Engineer: The target is the nucleoid occlusion factor SlmA from Marinobacter nauticus: MTNQKPSRRESILQALVELLQSDPGARITTAGLAKTVGVTEAALYRHFPSKRKMFEALIEFAEEAVFSRCQVILQEQEDVRVRLQQLSHLVLVFAERNPGLCCVLTGDALMGEDESLRKRASQFFERLETQIRQALKEGEIRQGLRPRTTAARGADFVMVFVEGRIQRFVRSSFLRLPTSDFDEAWGLVSEAVWG

The starting binder is a nanobody: QLQLQESGPGLVKPSETLSLTCTVSGGSINLAFYDWGWIRQPPGKGLEWIGHIDQLENTYYNPSLENRVTISVDTSKNQFSLKLSSVTAADTAVYYCARFYFFSGEIDHRGQGTLVTVSS

Computed backbone of the complex, before any changes:
């Protein structure tokens, strides 16, 4: 056991997501965040040189958590239908457990922030779409299971479902759960992709 | 105030499974940016990391123990657990549950610890 100072990086990020969850429309300031954490703005800047870097760290957390689990799913499951179902469910579970992060990923919390942050947040979903498109192509090759249209269009449709569920979650002030009736909803999505 | 409390048997027979539960109070186990897990300290030795679990149930185990360790979460009870199978006398130690920082992997908070003795 060491007597090192407690890390404030995670506590700062936790406070940030809690503020975003409790008041999704409010503009977060570094002064307000410092007050919530119980530190000076200077102390915040020792961990994060800017608010932009704080938001980037939130997106990095989401990517690490989600895509580490995506790798496990792809290693454990060979059937493309199971893969896509589990990948989609995973992202919706993550969203449901992290309302404040959803505000960042959808861009709702990024109004008035550095323009580069919207591109950074969109890369999370672009990466997921790429994983889904590749799984569809692999399912076509290995299983003979061809999408009704193309792998790219099938992936686009799955992403509309996933992103739509997350948007409705944020827009409803977190009342419309992303995982609501997932098995039935996925049945409709799966039918649209493969028939 | 965040508190972590270990519970479980203090005596386990060789070849059996050591099972411990950590109850978290003063905070939710369902948190971003923190992992939950276990460390131990054998008599007269330093701390040994056992493993931890993140919010999406990704598990990370000490390679020397990984084939015998299971860490799981019960969010409804605000608890997480350790199972260590096929124990021997070498597994006698004080076991601590802990909250870890996601990015650094360092310990943020830990419990008081509970002695588990493996003996016939």
């Amino acid at each position: 056991m060491t007597n090192q100072k407690p890390s404030r990086r995670e506590s700062i990020l936790q406070a940030l997501v809690e503020l975003l969850q409790s008041d999704p429309g409010a503009r977060i300031t570094t002064a307000g965040l410092a007050k919530t954490v119980g530190v000076t703005e200077a102390a915040l800047y020792r961990h994060f040189p800017s608010k932009r870097k704080m938001f980037e760290a939130l997106i990095e957390f989401a990517e690490e958590a989600v895509f580490s689990r995506c790798q496990v799913i792809l290693q454990e499951q060979e059937d493309v239908r199971v893969r896509l179902q589990q990948l989609s469910h995973l992202v919706l579970v993550f969203a449901e457990r992290n309302p404040g992060l959803c505000c960042v990923l959808t861009g709702d919390a990024l109004m008035g922030e550095d323009e580069s942050l919207r591109k950074r947040a969109s890369q999370f979903f672009e990466r997921l779409e790429t994983q889904i498109r590749q799984a569809l192509k692999e399912g076509e090759i290995r299983q003979g299971l061809r999408p009704r249209t193309t792998a790219a269009r099938g992936a686009d449709f799955v992403m509309v479902f996933v992103e739509g569920r997350i948007q409705r979650f944020v827009r409803s002030s977190f009342l419309r759960l992303p995982t609501s009736d997932f098995d039935e909803a996925w049945g409709l999505v799966s039918e649209a992709v493969w028939g | 105030q965040l508190q972590l409390q270990e519970s479980g048997p203090g005596l386990v027979k060789p070849s059996e499974t050591l099972s411990l539960t950590c109850t978290v109070s003063g905070g939710s186990i369902n948190l971003a940016f923190y992992d939950w897990g276990w460390i131990r300290q054998p008599p007269g030795k330093g701390l040994e990391w056992i493993g931890h679990i993140d919010q999406l149930e990704n598990t990370y185990y000490n390679p020397s123990l990984e084939n015998r360790v299971t860490i799981s979460v019960d969010t409804s009870k605000n608890q997480f657990s350790l199972k260590l199978s096929s124990v021997t006398a070498a597994d006698t130690a004080v076991y601590y549950c802990a909250r870890f920082y996601f990015f650094s992997g360092e310990i943020d908070h830990r419990g008081q610890g509970t002695l588990v003795t493996v003996s016939s």

Where do they meet?

Analyst: The site on SlmA is mostly helical, with hydrophobic residues such as Leu13, Phe61, Val66 and Phe94 alongside polar ones such as Glu10, Gln14 and Arg97. Numbering runs sequentially along each chain, with no antibody scheme. All structures and binding effects here are computed from modelled interfaces, not measured.

Engineer: The binder's Tyr34, in CDR1, rests against target Glu10. What does Tyr34Asn do?

Analyst: It brings a large predicted loss, and the binder has no reliable placement. Asparagine is probably too small to replace the ring's packing surface.

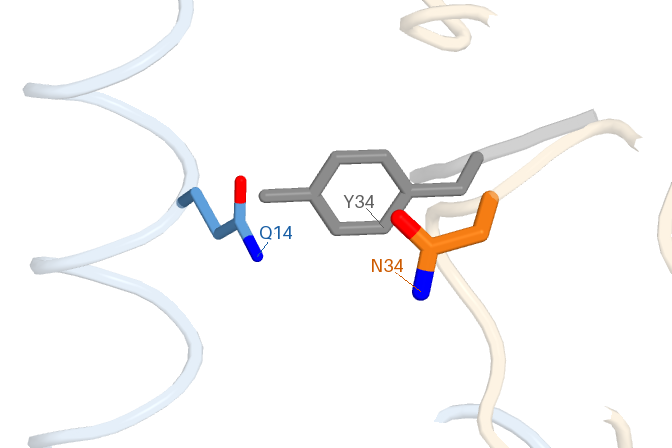
Tyr34Asn near target Gln14, with the old binder overlaid on the new pose, the old side chain gray, the new one orange and the target blue. The close-ups each come from a single predicted structure, whose polar contacts are dashed; the text counts only contacts that most of the models share.

Engineer: Binder Ala32, also in CDR1, touches target Phe61. How does Ala32Tyr fare?

Analyst: It comes out far behind in the prediction, with an uncertain pose. The space beside target Phe61 may fit a methyl group but not a ring.

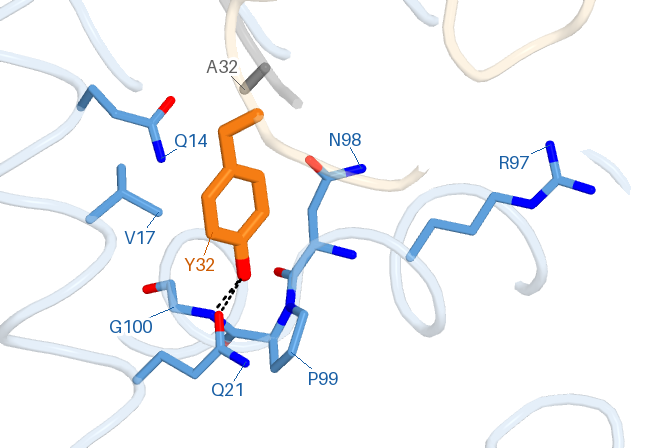
Ala32Tyr with target Gln14, Val17, Gln21, Arg97 and Asn98.

Engineer: In CDR3, Phe102 lies against target Phe61 and Glu64, and its backbone hydrogen-bonds to Glu10. What about Phe102Tyr?

Analyst: Predicted binding is essentially unchanged, so phenylalanine stays. Tyrosine keeps the target Glu10 and Phe61 contacts but loses Glu64, while binder Gln55 and Ser104 gain packing against target Arg97 and Pro6, respectively. The shared ring probably does the work.

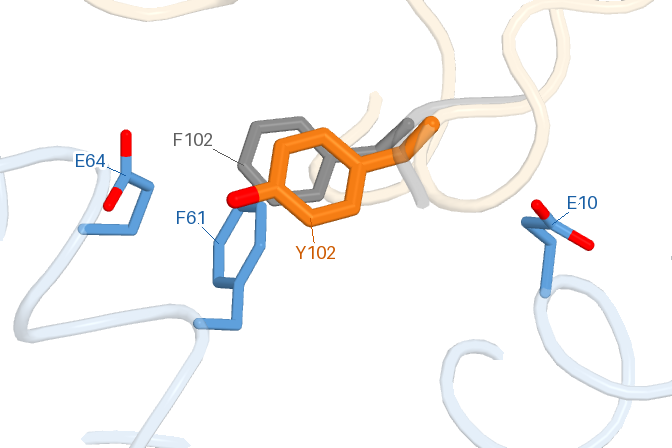
Phe102Tyr with target Glu10, Phe61 and Glu64.

Engineer: Binder Asp35, in CDR1, has no consistent contact with SlmA. Does Asp35Asn matter?

Analyst: It gives a predicted gain and becomes part of the best design so far. Asn35 makes no consistent contact either, so contacts don't explain the result. Removing the charge might help the binder's loops settle.

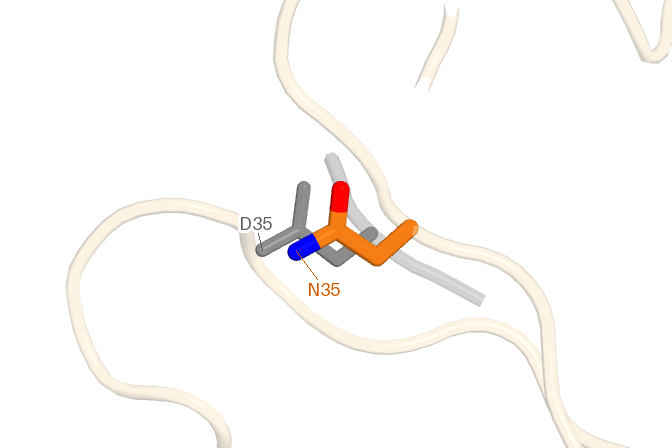
Asp35Asn, with no target residue close enough to draw.

Engineer: Binder Phe33, in CDR1, sits among target Glu10, Leu13, Gln14, Val17, Leu58 and Phe61. What happens with Phe33Lys?

Analyst: It is predicted to diminish binding sharply, and no dependable pose emerges. The likely cost is trading a ring for a charge in a largely hydrophobic pocket.

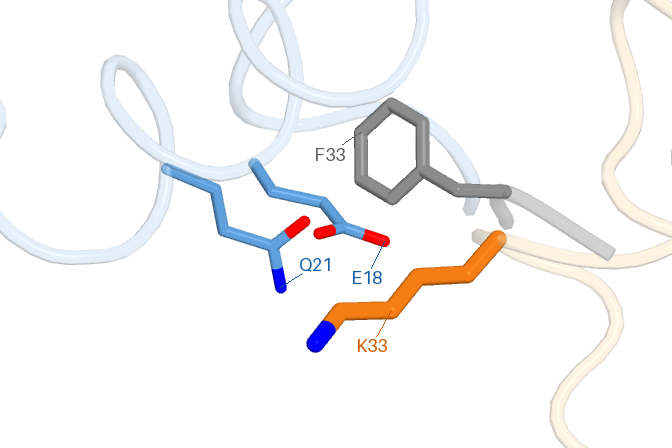
Phe33Lys with target Glu18 and Gln21, the old binder overlaid on the new pose.

Engineer: Back at binder Ala32, beside target Phe61, what does Ala32Lys do?

Analyst: The predicted loss is large, and the binder's placement is unclear. Tyrosine and lysine differ chemically but are both much bigger than alanine, which suggests a size limit.

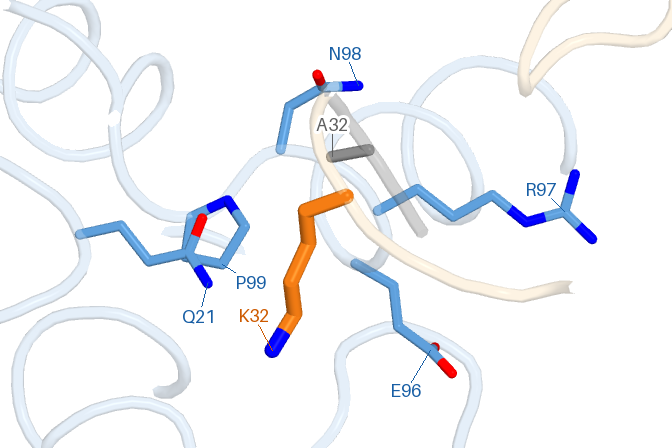
Ala32Lys with target Gln21, Glu96, Arg97 and Asn98, the old binder overlaid on the new pose.

Engineer: In the best design so far, Asn58 of CDR2 leans on target Arg69. And Asn58Val?

Analyst: The prediction is about level, so asparagine stays. Valine still touches target Arg69. Binder Asn30 and Phe33 gain hydrogen bonds to target Arg97 and Gln14, respectively, while binder Tyr34 and Phe102 lose contact with target Glu10. These shifts may cancel.

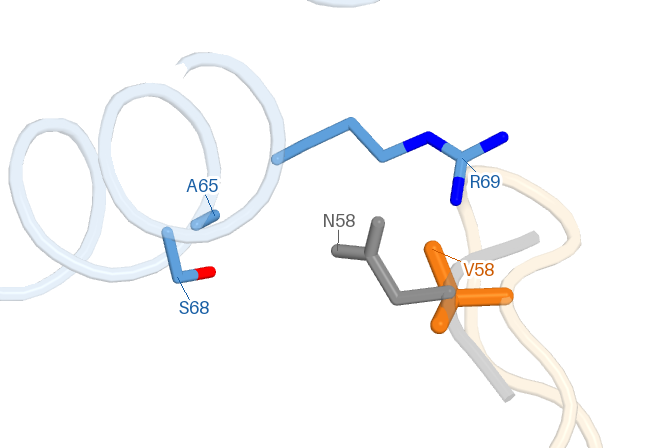
Asn58Val with target Ala65, Ser68 and Arg69.

Engineer: Binder Leu31, in CDR1, contacts target Gln14. How does the Leu31Tyr trial go?

Analyst: It comes out behind in the prediction. Tyrosine still meets target Gln14, and binder Ser104 reaches target Pro6, but binder Tyr34 and Phe102 lose target Glu10, and binder Phe103 loses target Leu13. The bulkier ring may nudge the loops out of position.

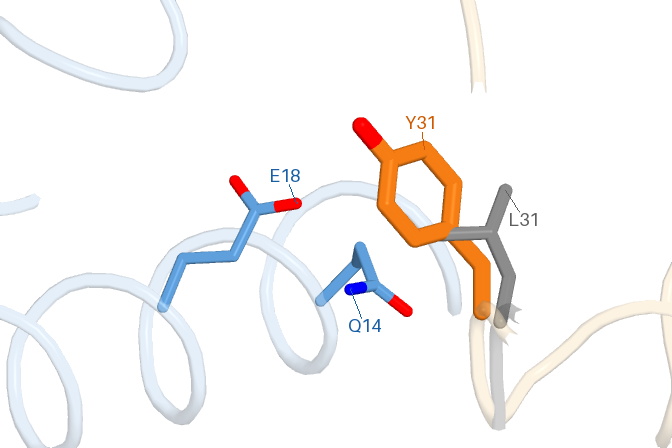
Leu31Tyr with target Gln14 and Glu18.

Engineer: Its CDR1 neighbour Asn30 only grazes target Arg97. What about Asn30Tyr?

Analyst: That is a predicted loss. Tyrosine packs against target Arg97 and hydrogen-bonds to it, and CDR3 gains contacts with target Pro6, Ser7 and Arg9. However, hydrogen bonds disappear between binder Gln55 and the target Arg97 backbone, and between the binder Phe102 backbone and target Glu10. Those may be worth more than the additions.

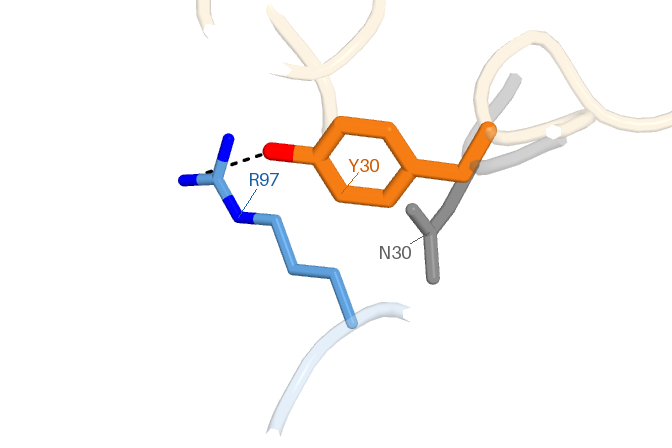
Asn30Tyr with target Arg97.

Engineer: Binder Tyr101, in CDR3, lies against target Glu10. What does Tyr101Lys give?

Analyst: It falls far behind in the prediction, without a trustworthy pose. Lysine could in principle pair with glutamate, but the ring's packing seems to matter more, and nearby target Arg8 and Arg9 may repel it.

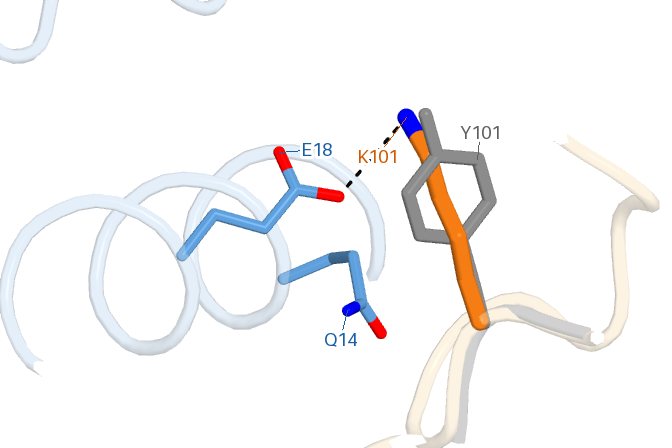
Tyr101Lys with target Gln14 and Glu18, the old binder overlaid on the new pose.

Engineer: Binder Leu56, in CDR2, nestles among target Ala65, Val66, Leu90 and Phe94. How does Leu56Ile compare?

Analyst: It is predicted to diminish binding greatly, leaving the pose unresolved. Isoleucine has the same size but branches closer to the backbone, so this pocket appears to select for shape as well as hydrophobicity.

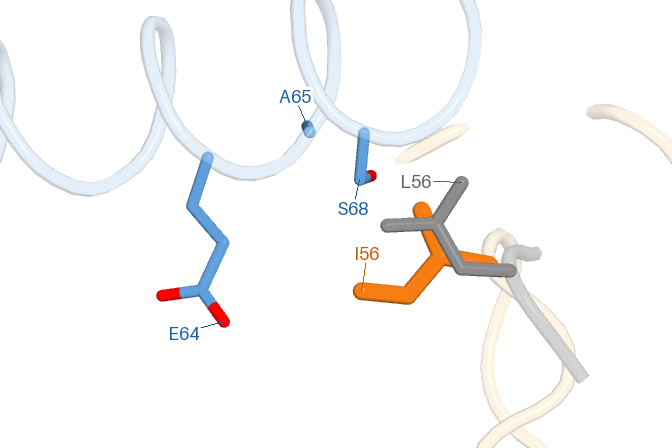
Leu56Ile with target Glu64, Ala65 and Ser68, the old binder overlaid on the new pose.

Engineer: And Leu56Trp, replacing the same leucine in that pocket?

Analyst: Another large predicted loss follows, again with no reliable placement. Tryptophan is probably too bulky, consistent with a close fit around leucine.

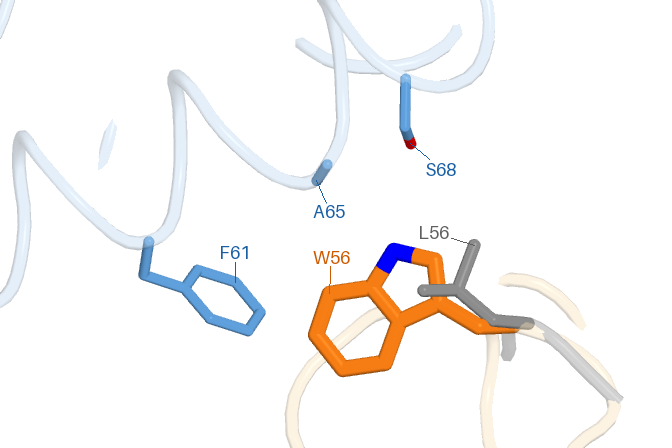
Leu56Trp with target Phe61, Ala65 and Ser68, the old binder overlaid on the new pose.

Engineer: Returning to binder Leu31, against target Gln14, what does Leu31Ile do?

Analyst: It comes out slightly ahead in the prediction and joins Asp35Asn in the best design so far. Isoleucine keeps the target Gln14 contact, and binder Ser104 picks up target Pro6. Tyrosine gains that contact too, so the likelier advantage is a compact fit that leaves other contacts intact.

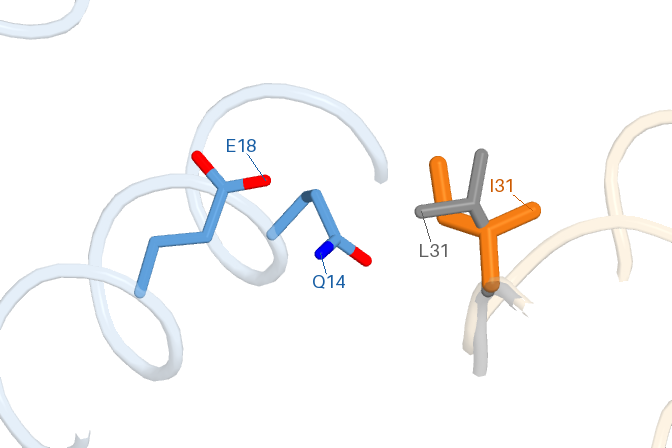
Leu31Ile with target Gln14 and Glu18.

Engineer: Binder Tyr60, in CDR2, just brushes target Ser68. What about Tyr60Lys?

Analyst: This substitution is predicted to boost binding and is carried forward. Lys60 has no stable target contact, but binder Glu106 forms a salt bridge with target Arg8, which binder Tyr101 now touches too. CDR3 gives up contacts with target Pro6 and Ser7, and binder Gln55 loses a hydrogen bond to the target Arg97 backbone. The benefit looks indirect, perhaps from a small shift in how the binder sits.

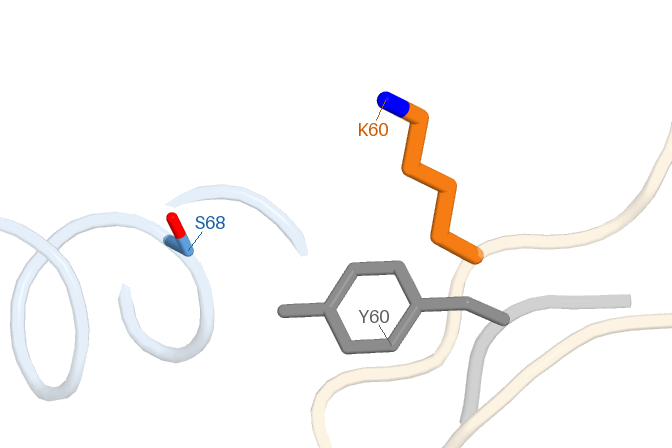
Tyr60Lys with target Ser68.

Engineer: Binder Tyr34 still rests on target Glu10. How does Tyr34Phe fare?

Analyst: The prediction hardly moves, so tyrosine stays. Phenylalanine keeps the contact with target Glu10. Together with Tyr34Asn, this suggests that the ring matters and the hydroxyl is dispensable.

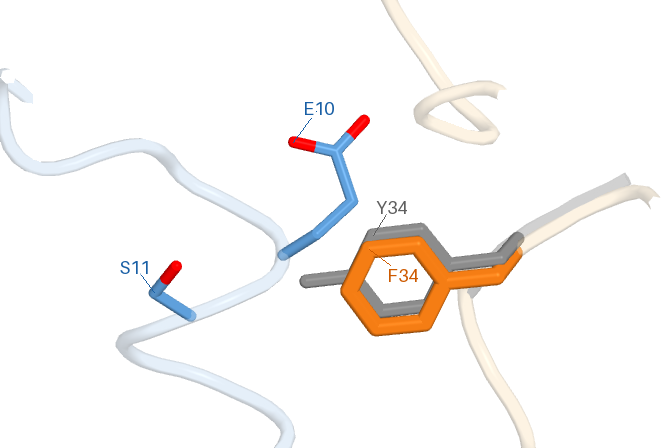
Tyr34Phe with target Glu10 and Ser11.

Engineer: Which design is best overall?

Analyst: The one carrying Leu31Ile, Asp35Asn and Tyr60Lys: QLQLQESGPGLVKPSETLSLTCTVSGGSINIAFYNWGWIRQPPGKGLEWIGHIDQLENTKYNPSLENRVTISVDTSKNQFSLKLSSVTAADTAVYYCARFYFFSGEIDHRGQGTLVTVSS

It comes out far ahead of the start in the prediction, with moderate confidence in the modelled interface.

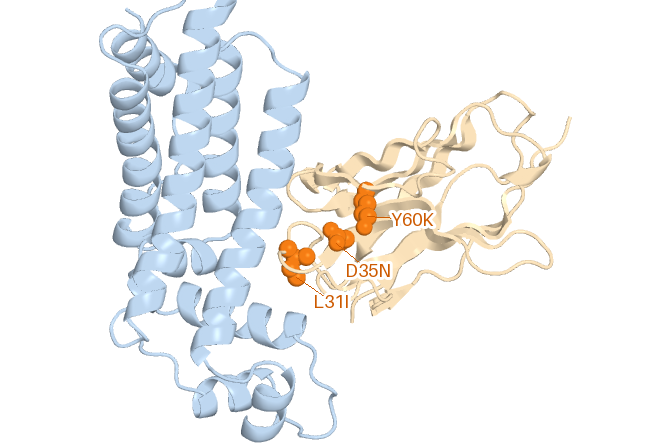
The whole final complex, with the target pale blue, the binder pale orange and the Leu31Ile, Asp35Asn and Tyr60Lys side chains as orange spheres.

Engineer: What does this target want from a binder?

Analyst: The predictions favor two hydrophobic anchors on the binder: Phe33, against target Leu13, Val17, Leu58 and Phe61, and Leu56, against target Ala65, Val66, Leu90 and Phe94. Around them, they favor a small residue at binder position 32, a compact aliphatic one at 31, and aromatic rings at 34, 101 and 102.

In the model, the binder's Phe102 and Phe103 backbones hydrogen-bond to target Glu10, binder Gln55 bonds to target Arg97 and Asn98, and binder Glu106 pairs with target Arg8. The clearest predicted gains come from outside the direct contacts, with neutral asparagine at binder position 35 and lysine at 60.

The predictions argue against bulk at binder position 32, lysine at 33 or 101, reshaping Leu56, and tyrosine at 30 or 31, where new contacts come at the expense of existing ones.